The target is the lasso peptide biosynthesis B2 protein from Brevundimonas sp.

Target sequence: MSATPTVPPIPPPALPTRTIIHEPLRGPLWSDAASALAALWHIHSARRGHGLRPYLDLPSPTAVQADVSRTIVAGGRFWSLLPYLPVEGECLVRSALLMRFLHGLGLKADWVFGVRLNPFTAHCWVQVDGVCLNDDVERLVAYTPIMVR

Starting nanobody sequence: QVQLQESGGGLVQPGGSLRLSCAASGFTIINSIVGWFRQAPGKEREFVAASLVITGSTNYADSVKGRFTISTDNAKNTVYLQMNSLNSGDTAVYYCAAHTLLLDPGGSMEGNTYWGQGTQVTVSS

Predicted complex (target, then binder):
Amino acid sequence: MSATPTVPPIPPPALPTRTIIHEPLRGPLWSDAASALAALWHIHSARRGHGLRPYLDLPSPTAVQADVSRTIVAGGRFWSLLPYLPVEGECLVRSALLMRFLHGLGLKADWVFGVRLNPFTAHCWVQVDGVCLNDDVERLVAYTPIMVR
Amino acid sequence: QVQLQESGGGLVQPGGSLRLSCAASGFTIINSIVGWFRQAPGKEREFVAASLVITGSTNYADSVKGRFTISTDNAKNTVYLQMNSLNSGDTAVYYCAAHTLLLDPGGSMEGNTYWGQGTQVTVSS
Repeated sequence: MSATPTVPPIPPPALPTRTIIHEPLRGPLWSDAASALAALWHIHSARRGHGLRPYLDLPSPTAVQADVSRTIVAGGRFWSLLPYLPVEGECLVRSALLMRFLHGLGLKADWVFGVRLNPFTAHCWVQVDGVCLNDDVERLVAYTPIMVR
Repeated sequence: QVQLQESGGGLVQPGGSLRLSCAASGFTIINSIVGWFRQAPGKEREFVAASLVITGSTNYADSVKGRFTISTDNAKNTVYLQMNSLNSGDTAVYYCAAHTLLLDPGGSMEGNTYWGQGTQVTVSS
């Protein structure tokens, strides 16, 4: 028996308490190239659309077990690749690119969307099991997660 | 020119219901996070509810969970707040807010924030 009116929606995750962005960079693997190229292609396609929808419609893995340790390590490798990738962007583009990179490696993470109240603004980031892969946790404390993808 | 115009406030008895509306013009709400805030006399403005419109994802202040529902009608470019089981603690000026998502070309979630002028809700004791 799947979802019923008495089953609450899947809540967004708690804010992360750790981040990898201050850790030493991990060197890329040769095998990362295919995933990075596929991620770039997906992001290029999404940017040709309008608004948030093209990013939300990017493919997601349907059956991949989360592997926290491998995902964190892959996040670190992503950081070593990022300066060489022909892409510019803020939180939405960078999070989307990281999610596509992880997906190309068969890995899953949480793409979290949050709001802050003062000022009323929005932000998004990528995390797995309480570890943020692409932002500073001190920045995130002001935000309240409202959606995960 | 961007505007948010609230309506639907008024006087209501405890236990009663009201539905607030917030008509947006000058932008489309589908690419926004929309929210409701309230401010009682002598108090700081507080969060009530928010929605990421495109997905319908919502968040509520603990004090209103189960009693208030935020919703949108994208065809009318309008945000609603259904308020049920009102009590005297809900008396406040209610403000609609929208935060547009800047998705070109930088892909930033940090767009512009717009506020309405507020509508008074009074729950008689």

All structures and binding effects described here are computed, and none is measured.

The first mutant carries the swap G107->E in the binder's CDR3, where glycine makes a backbone-to-backbone hydrogen bond with target L92. With this swap, predicted affinity holds near that of the starting design, which remains the baseline, the best design so far. The glutamate finds no steady partner, the pose shifts, and binder P105 loses its bond to target R47. Binder L101 settles against target A122, which may offset the losses.

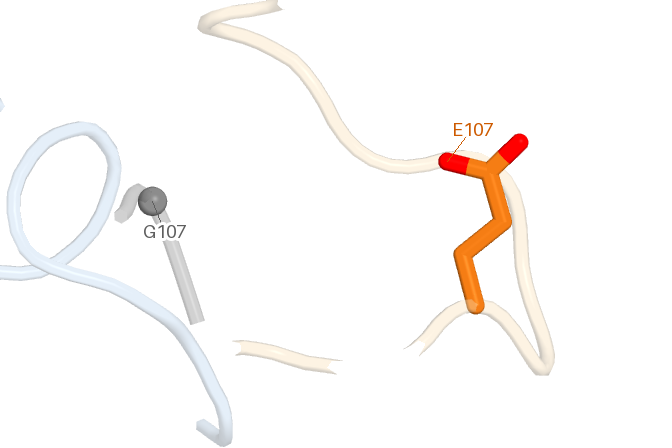
G107->E, with no target residue near enough to draw; in close-ups the old side chain is gray, the new one orange and any target residues blue. The close-ups each come from a single predicted structure, whose polar contacts are dashed; some don't hold up in repeat predictions, and the text doesn't count them.

Next, G106->N replaces the adjacent glycine, whose backbone bonds to that of target E90. Against the baseline, predicted binding is roughly equivalent. The asparagine makes no lasting contact, and binder S108 also leaves target E90. The backbone bonds from this glycine pair therefore seem dispensable.

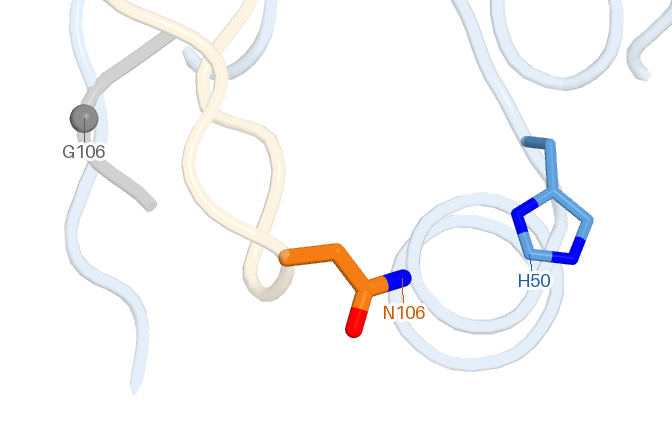
G106->N beside target H50, with the old binder laid onto the new pose.

The swaps N59->D and G107->V come together, altering a CDR2 asparagine that rests on target I146 and the glycine bonded to target L92. The pair greatly weakens predicted binding to the target. No reliable pose emerges, so contacts cannot explain the loss. Since binder position 107 tolerates glutamate, a charge beside the nonpolar target I146 is a plausible cause, although a branched valine could also strain the loop.

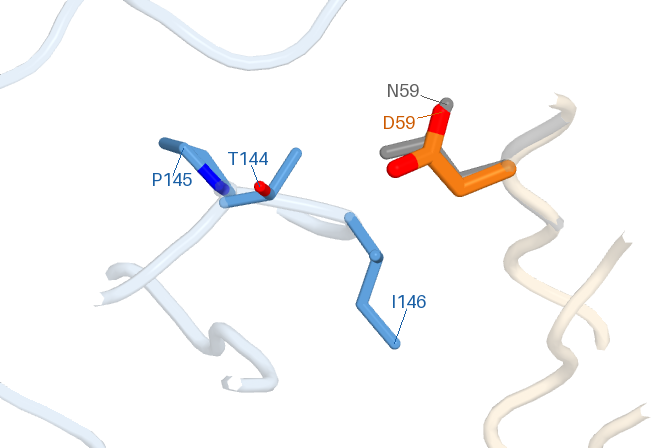
N59->D laid onto the earlier pose, near target T144, P145 and I146.

M109->K puts a charge in place of a CDR3 methionine nestled among target C91, L92, F113, A122, H123 and C124. In the prediction, the swap appears to have almost no effect on binding. Lysine does not settle into this largely nonpolar patch, but binder L101, L102 and W115 now meet target A122, Y55 and F120, respectively. These contacts may compensate, suggesting that even a well-packed residue can be replaceable.

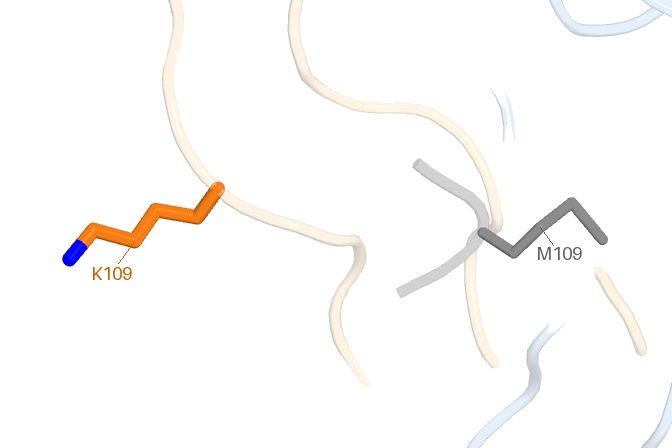
M109->K in the new pose, with no target residue close enough to draw.

L101->R changes a CDR3 leucine that only grazes target L52 and A122. If the binder takes on this swap, its engagement with the target is expected to be severely impaired. The mutant cannot be placed with confidence. One possibility is that the leucine faces a nonpolar space where a long, charged arginine would lose its water without finding a partner.

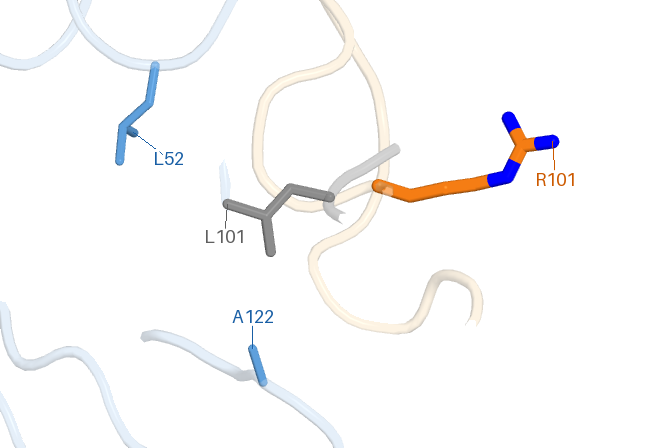
L101->R with target L52 and A122.

Another mutant combines S57->N, L103->P and G107->K. The CDR2 serine lies against target M147, the CDR3 leucine covers target G51 and L52, and the glycine bonds to target L92. For these swaps, the model expects binding to hold, and the baseline stays. Binder N57 keeps the contact with target M147, while neither the proline nor the lysine engages steadily. Binder N31 gains packing against target L52, perhaps making up for the missing leucine.

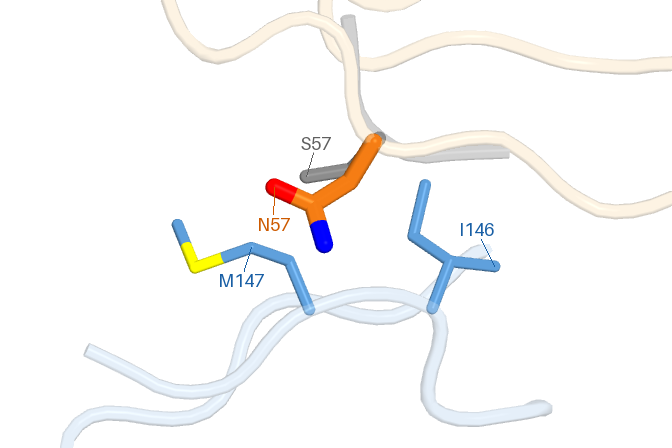
S57->N with target I146 and M147.

S57->W and H99->K replace the serine beside target M147 and a CDR3 histidine that lies along target F120, T121 and A122, bonding to the F120 backbone. As a result of these swaps, predicted affinity decreases. The tryptophan contacts target I146 and bonds to its backbone. The lysine keeps the histidine's neighbors but bonds to target T121 instead, and binder M109 loses target F113 and C124. That lost packing may outweigh the new bonds, though neither swap can be blamed alone.

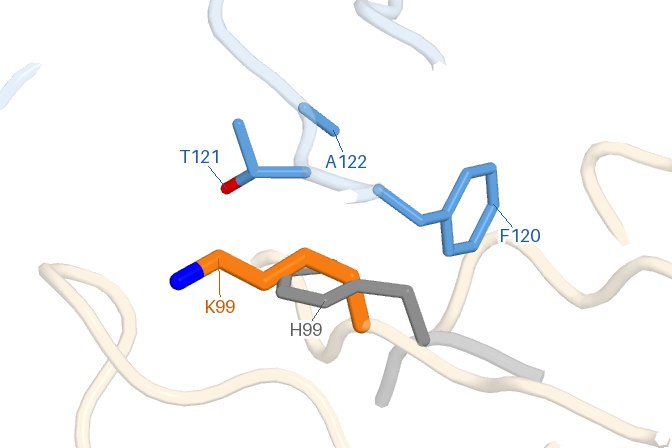
H99->K with target F120, T121 and A122.

N31->Y, G35->I and A97->F each add bulk. In CDR1, the asparagine bonds to the backbone of target L52 and the glycine brushes target F120, against which the CDR3 alanine also rests. Compared with the baseline, predicted binding is far weaker. There is no trustworthy pose to inspect, but larger residues at binder positions 35 and 97 could fill the space that target F120 needs.

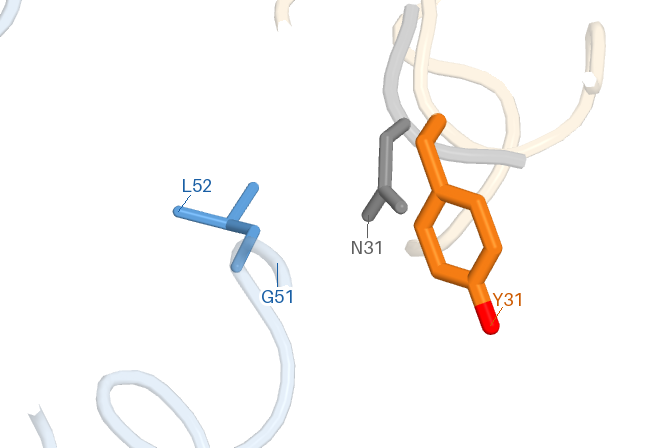
N31->Y laid onto the earlier pose, near target G51 and L52.

S57->N now comes alone, at the serine that touches target M147. The swap strengthens predicted binding to the target, and this mutant becomes the baseline. Asparagine retains the methionine contact and adds a hydrogen bond to the backbone of target I146, while binder E110 gains bonds to target H123 and Y143. The longer amide probably reaches a backbone group that serine cannot. Context seems to matter, since the earlier mutant containing N57 lacks this bond, and the one containing W57 makes it without a net gain.

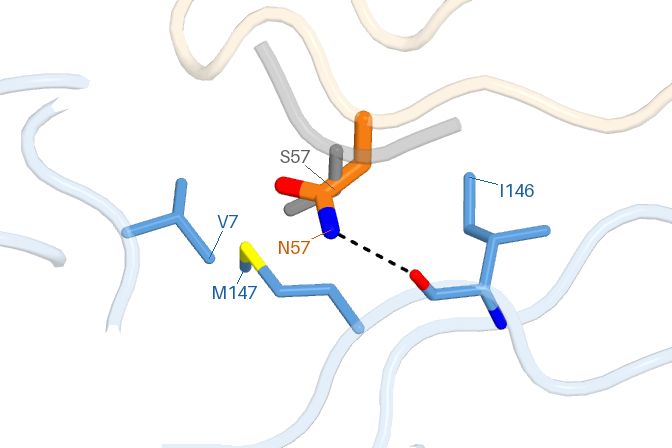
S57->N with target V7, I146 and M147.

On this baseline come I33->V, H99->N and M109->P. The CDR1 isoleucine touches target V115, F120 and A122, the histidine bonds to the backbones of target F120 and A122, and the methionine occupies the patch around target F113 and C124. Together the swaps appear to improve modelled binding, and all are carried forward. The pose shifts, with binder V33 on target A122, binder N99 bonded to target T121, and the proline just skimming target E90. Binder L52 gains target F113, and binder N31 and L103 close onto target L52. Smaller side chains may let the binder seat better, but no single swap can take the credit.

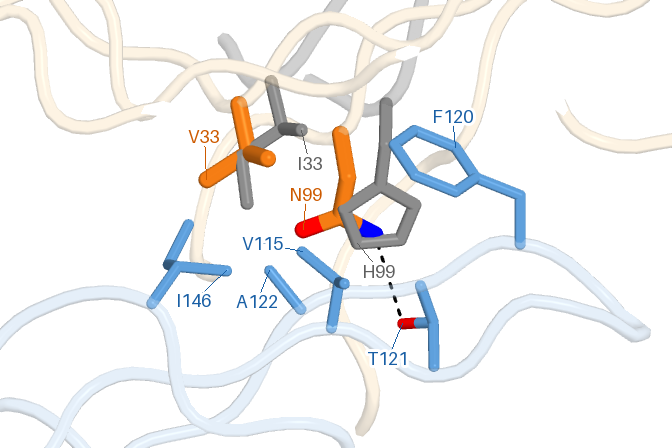
H99->N and I33->V with target V115, F120, T121, A122 and I146.

V33->T, N59->S and T113->H alter the valine on target A122, the asparagine on target I146, and a CDR3 threonine that both touches target F120 and bonds to its backbone. If the binder adopts these swaps, its predicted engagement is greatly impaired. In a shifted pose, binder T33 meets target F120 and the serine stays on target I146, but the histidine moves to target P119. Binder N31 and L103 both leave target G51. Losing the threonine's grip is a plausible cause, even though binder N99 picks up a bond to the target F120 backbone.

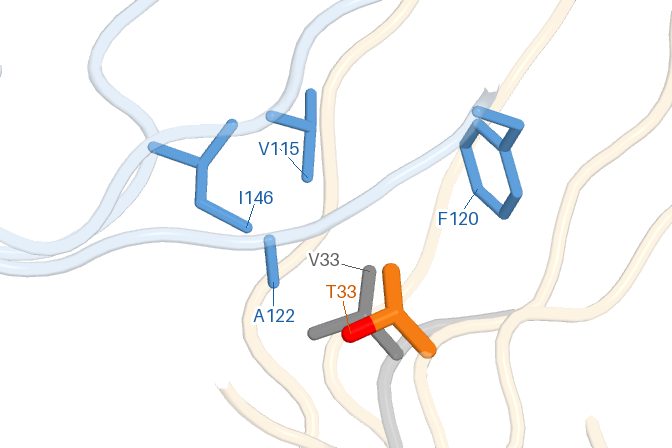
V33->T with target V115, F120, A122 and I146.

V33->I, A98->I and N99->S change the valine on target A122, a CDR3 alanine at the fringe of target F120, and the asparagine bonded to target T121. For this set, the model expects binding to fall. The restored isoleucine spreads over target V115, F120, A122 and I146, the serine bonds to the target A122 backbone, and binder I98 remains peripheral. Binder L103, however, loses target G51 and L52. Fuller packing in one place may come at the expense of another.

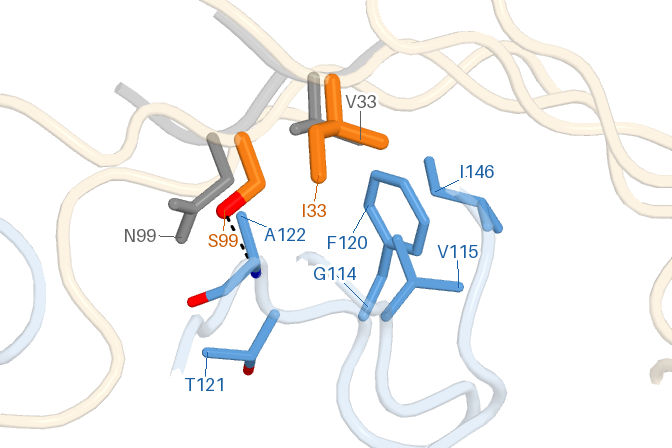
V33->I and N99->S with target G114, V115, F120, T121, A122 and I146.

L52->G, N99->S and L103->F affect the binder's CDR2 leucine on target F113 and M147, its asparagine on target T121 and A122, and its CDR3 leucine on target G51, L52 and L92. As a result, computed affinity decreases sharply. No dependable pose is found. Glycine would strip away a hydrophobic contact and loosen CDR2, which is a reasonable explanation, although the other swaps may contribute.

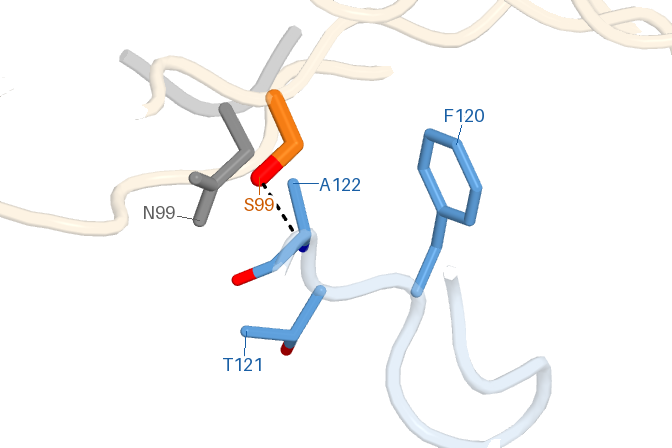
N99->S with target F120, T121 and A122.

N31->D and L101->F replace the asparagine that touches target G51 and L52, bonding to the latter's backbone, and the leucine now resting on target A122. Against the baseline, predicted binding is stronger, and both swaps are kept. Aspartate preserves the backbone bond, while phenylalanine reaches target E90 and C91. Binder L102 gains target L52, and binder P109 meets target T121 as binder N99 loses its bond there. Given the result with arginine, binder position 101 may suit uncharged bulk, though the ring's effect cannot be separated from the aspartate's.

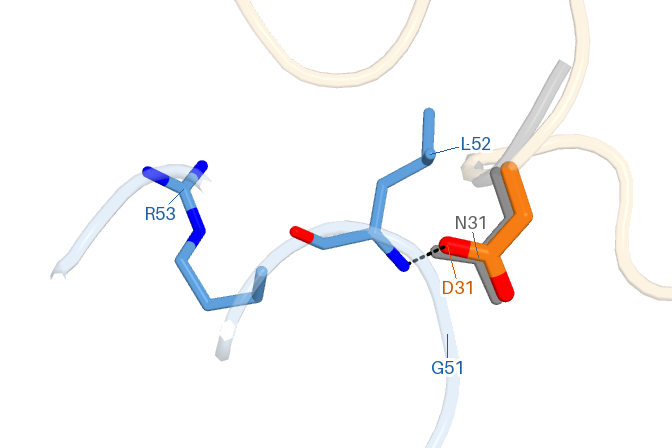
N31->D with target G51, L52 and R53.

L103->P, this time alone, removes the leucine covering target G51 and L52. The swap weakens predicted binding to the target. Proline contacts target E90 instead and the pose shifts, costing binder I54 its backbone bond to target R53 and binder L102 its contact with target L52. An earlier combination tolerates this proline, so the need for leucine probably depends on the surrounding sequence and how CDR3 sits.

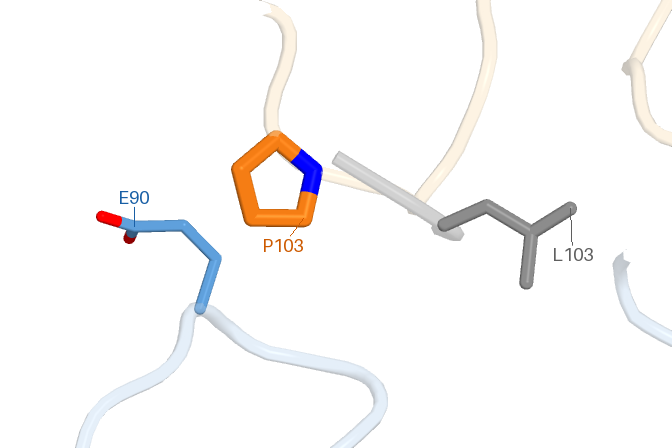
L103->P beside target E90, with the old binder laid onto the new pose.

L52->V and P109->M shorten the binder leucine on target F113 and M147 and replace the proline on target T121. In the prediction, they appear to impair binding severely. Valine touches target I146 and M147 but not F113, and the restored methionine finds no stable contact. Binder L102 also loses target F113 and H123. Uncovering target F113 may account for much of the loss, although giving up proline's rigidity could also unsettle CDR3.

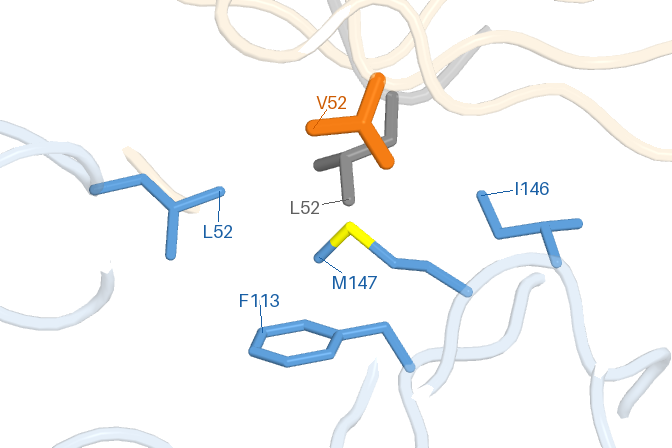
Binder L52->V with the target's L52, F113, I146 and M147.

D31->S and T113->S shrink the aspartate that touches target G51 and bonds to the target L52 backbone, and the threonine that holds target F120. If the binder takes on both, its engagement is predicted to be strongly impaired. Binder S31 has no steady partner, while binder S113 keeps the bond to the target F120 backbone but loses the packing. Serine probably lacks the reach needed at the first site and the methyl group useful at the second, though their shares are unknown.

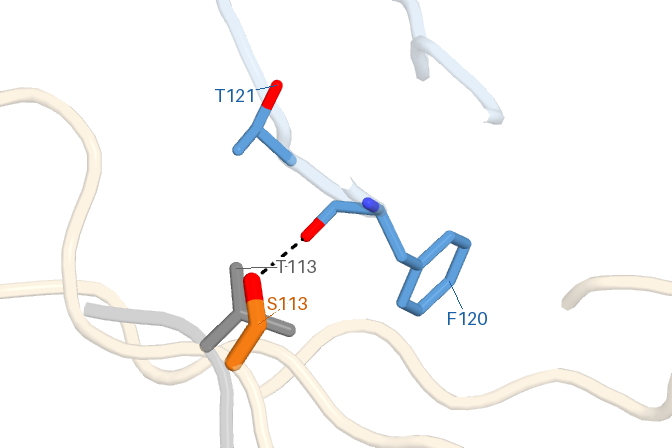
T113->S with target F120 and T121.

The best design overall carries N31->D, I33->V, S57->N, H99->N, L101->F and M109->P. It is predicted to bind far better than the starting nanobody, and its interface is modelled with confidence.

Final nanobody sequence: QVQLQESGGGLVQPGGSLRLSCAASGFTIIDSVVGWFRQAPGKEREFVAASLVITGNTNYADSVKGRFTISTDNAKNTVYLQMNSLNSGDTAVYYCAANTFLLDPGGSPEGNTYWGQGTQVTVSS

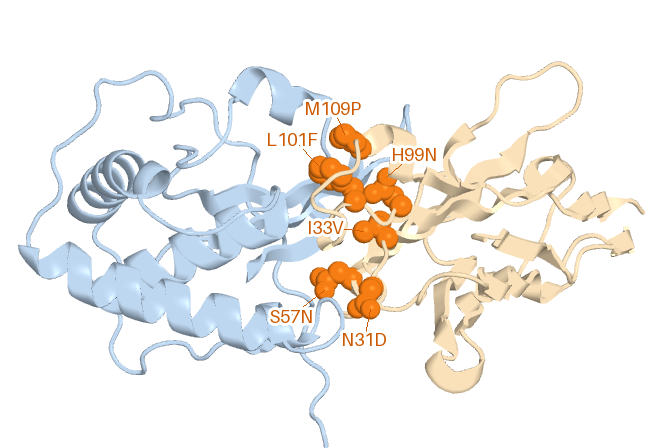
The whole final complex, with the target pale blue, the binder pale orange and the side chains that differ from the start as orange spheres.

The predictions favor a binder that surrounds target F120 while leaving it room. Binder V33, F37, A97, N99 and T113 do this, with the asparagine and threonine also bonding to the target backbone, and framework F47 covering target L117 nearby. Along target F113, I146 and M147, the favored CDR2 has a full-length leucine at 52 and neutral amides at 57 and 59. Of the retained swaps, only S57->N shows a predicted gain in isolation.

Around target G51, L52 and R53, the predictions favor a hydrogen-bonding aspartate or asparagine at binder position 31, supported by nonpolar I54 and L103. In CDR3, an aromatic residue at 101 reaches target E90 and C91, and binder L102 covers much of the patch first occupied by M109, whose place goes to proline. Binder E110 adds a salt bridge to target R116.

The predictions argue against arginine at binder position 101 and, in the final loop, proline at 103. Less certainly, because the swaps come in groups, they disfavor bulk at 35 and 97, a shorter side chain at 52, serine at 31 or 99, and replacement of N59 or T113. Overall they favor closely fitted nonpolar contacts, together with compact polar side chains that reach the target's exposed backbone.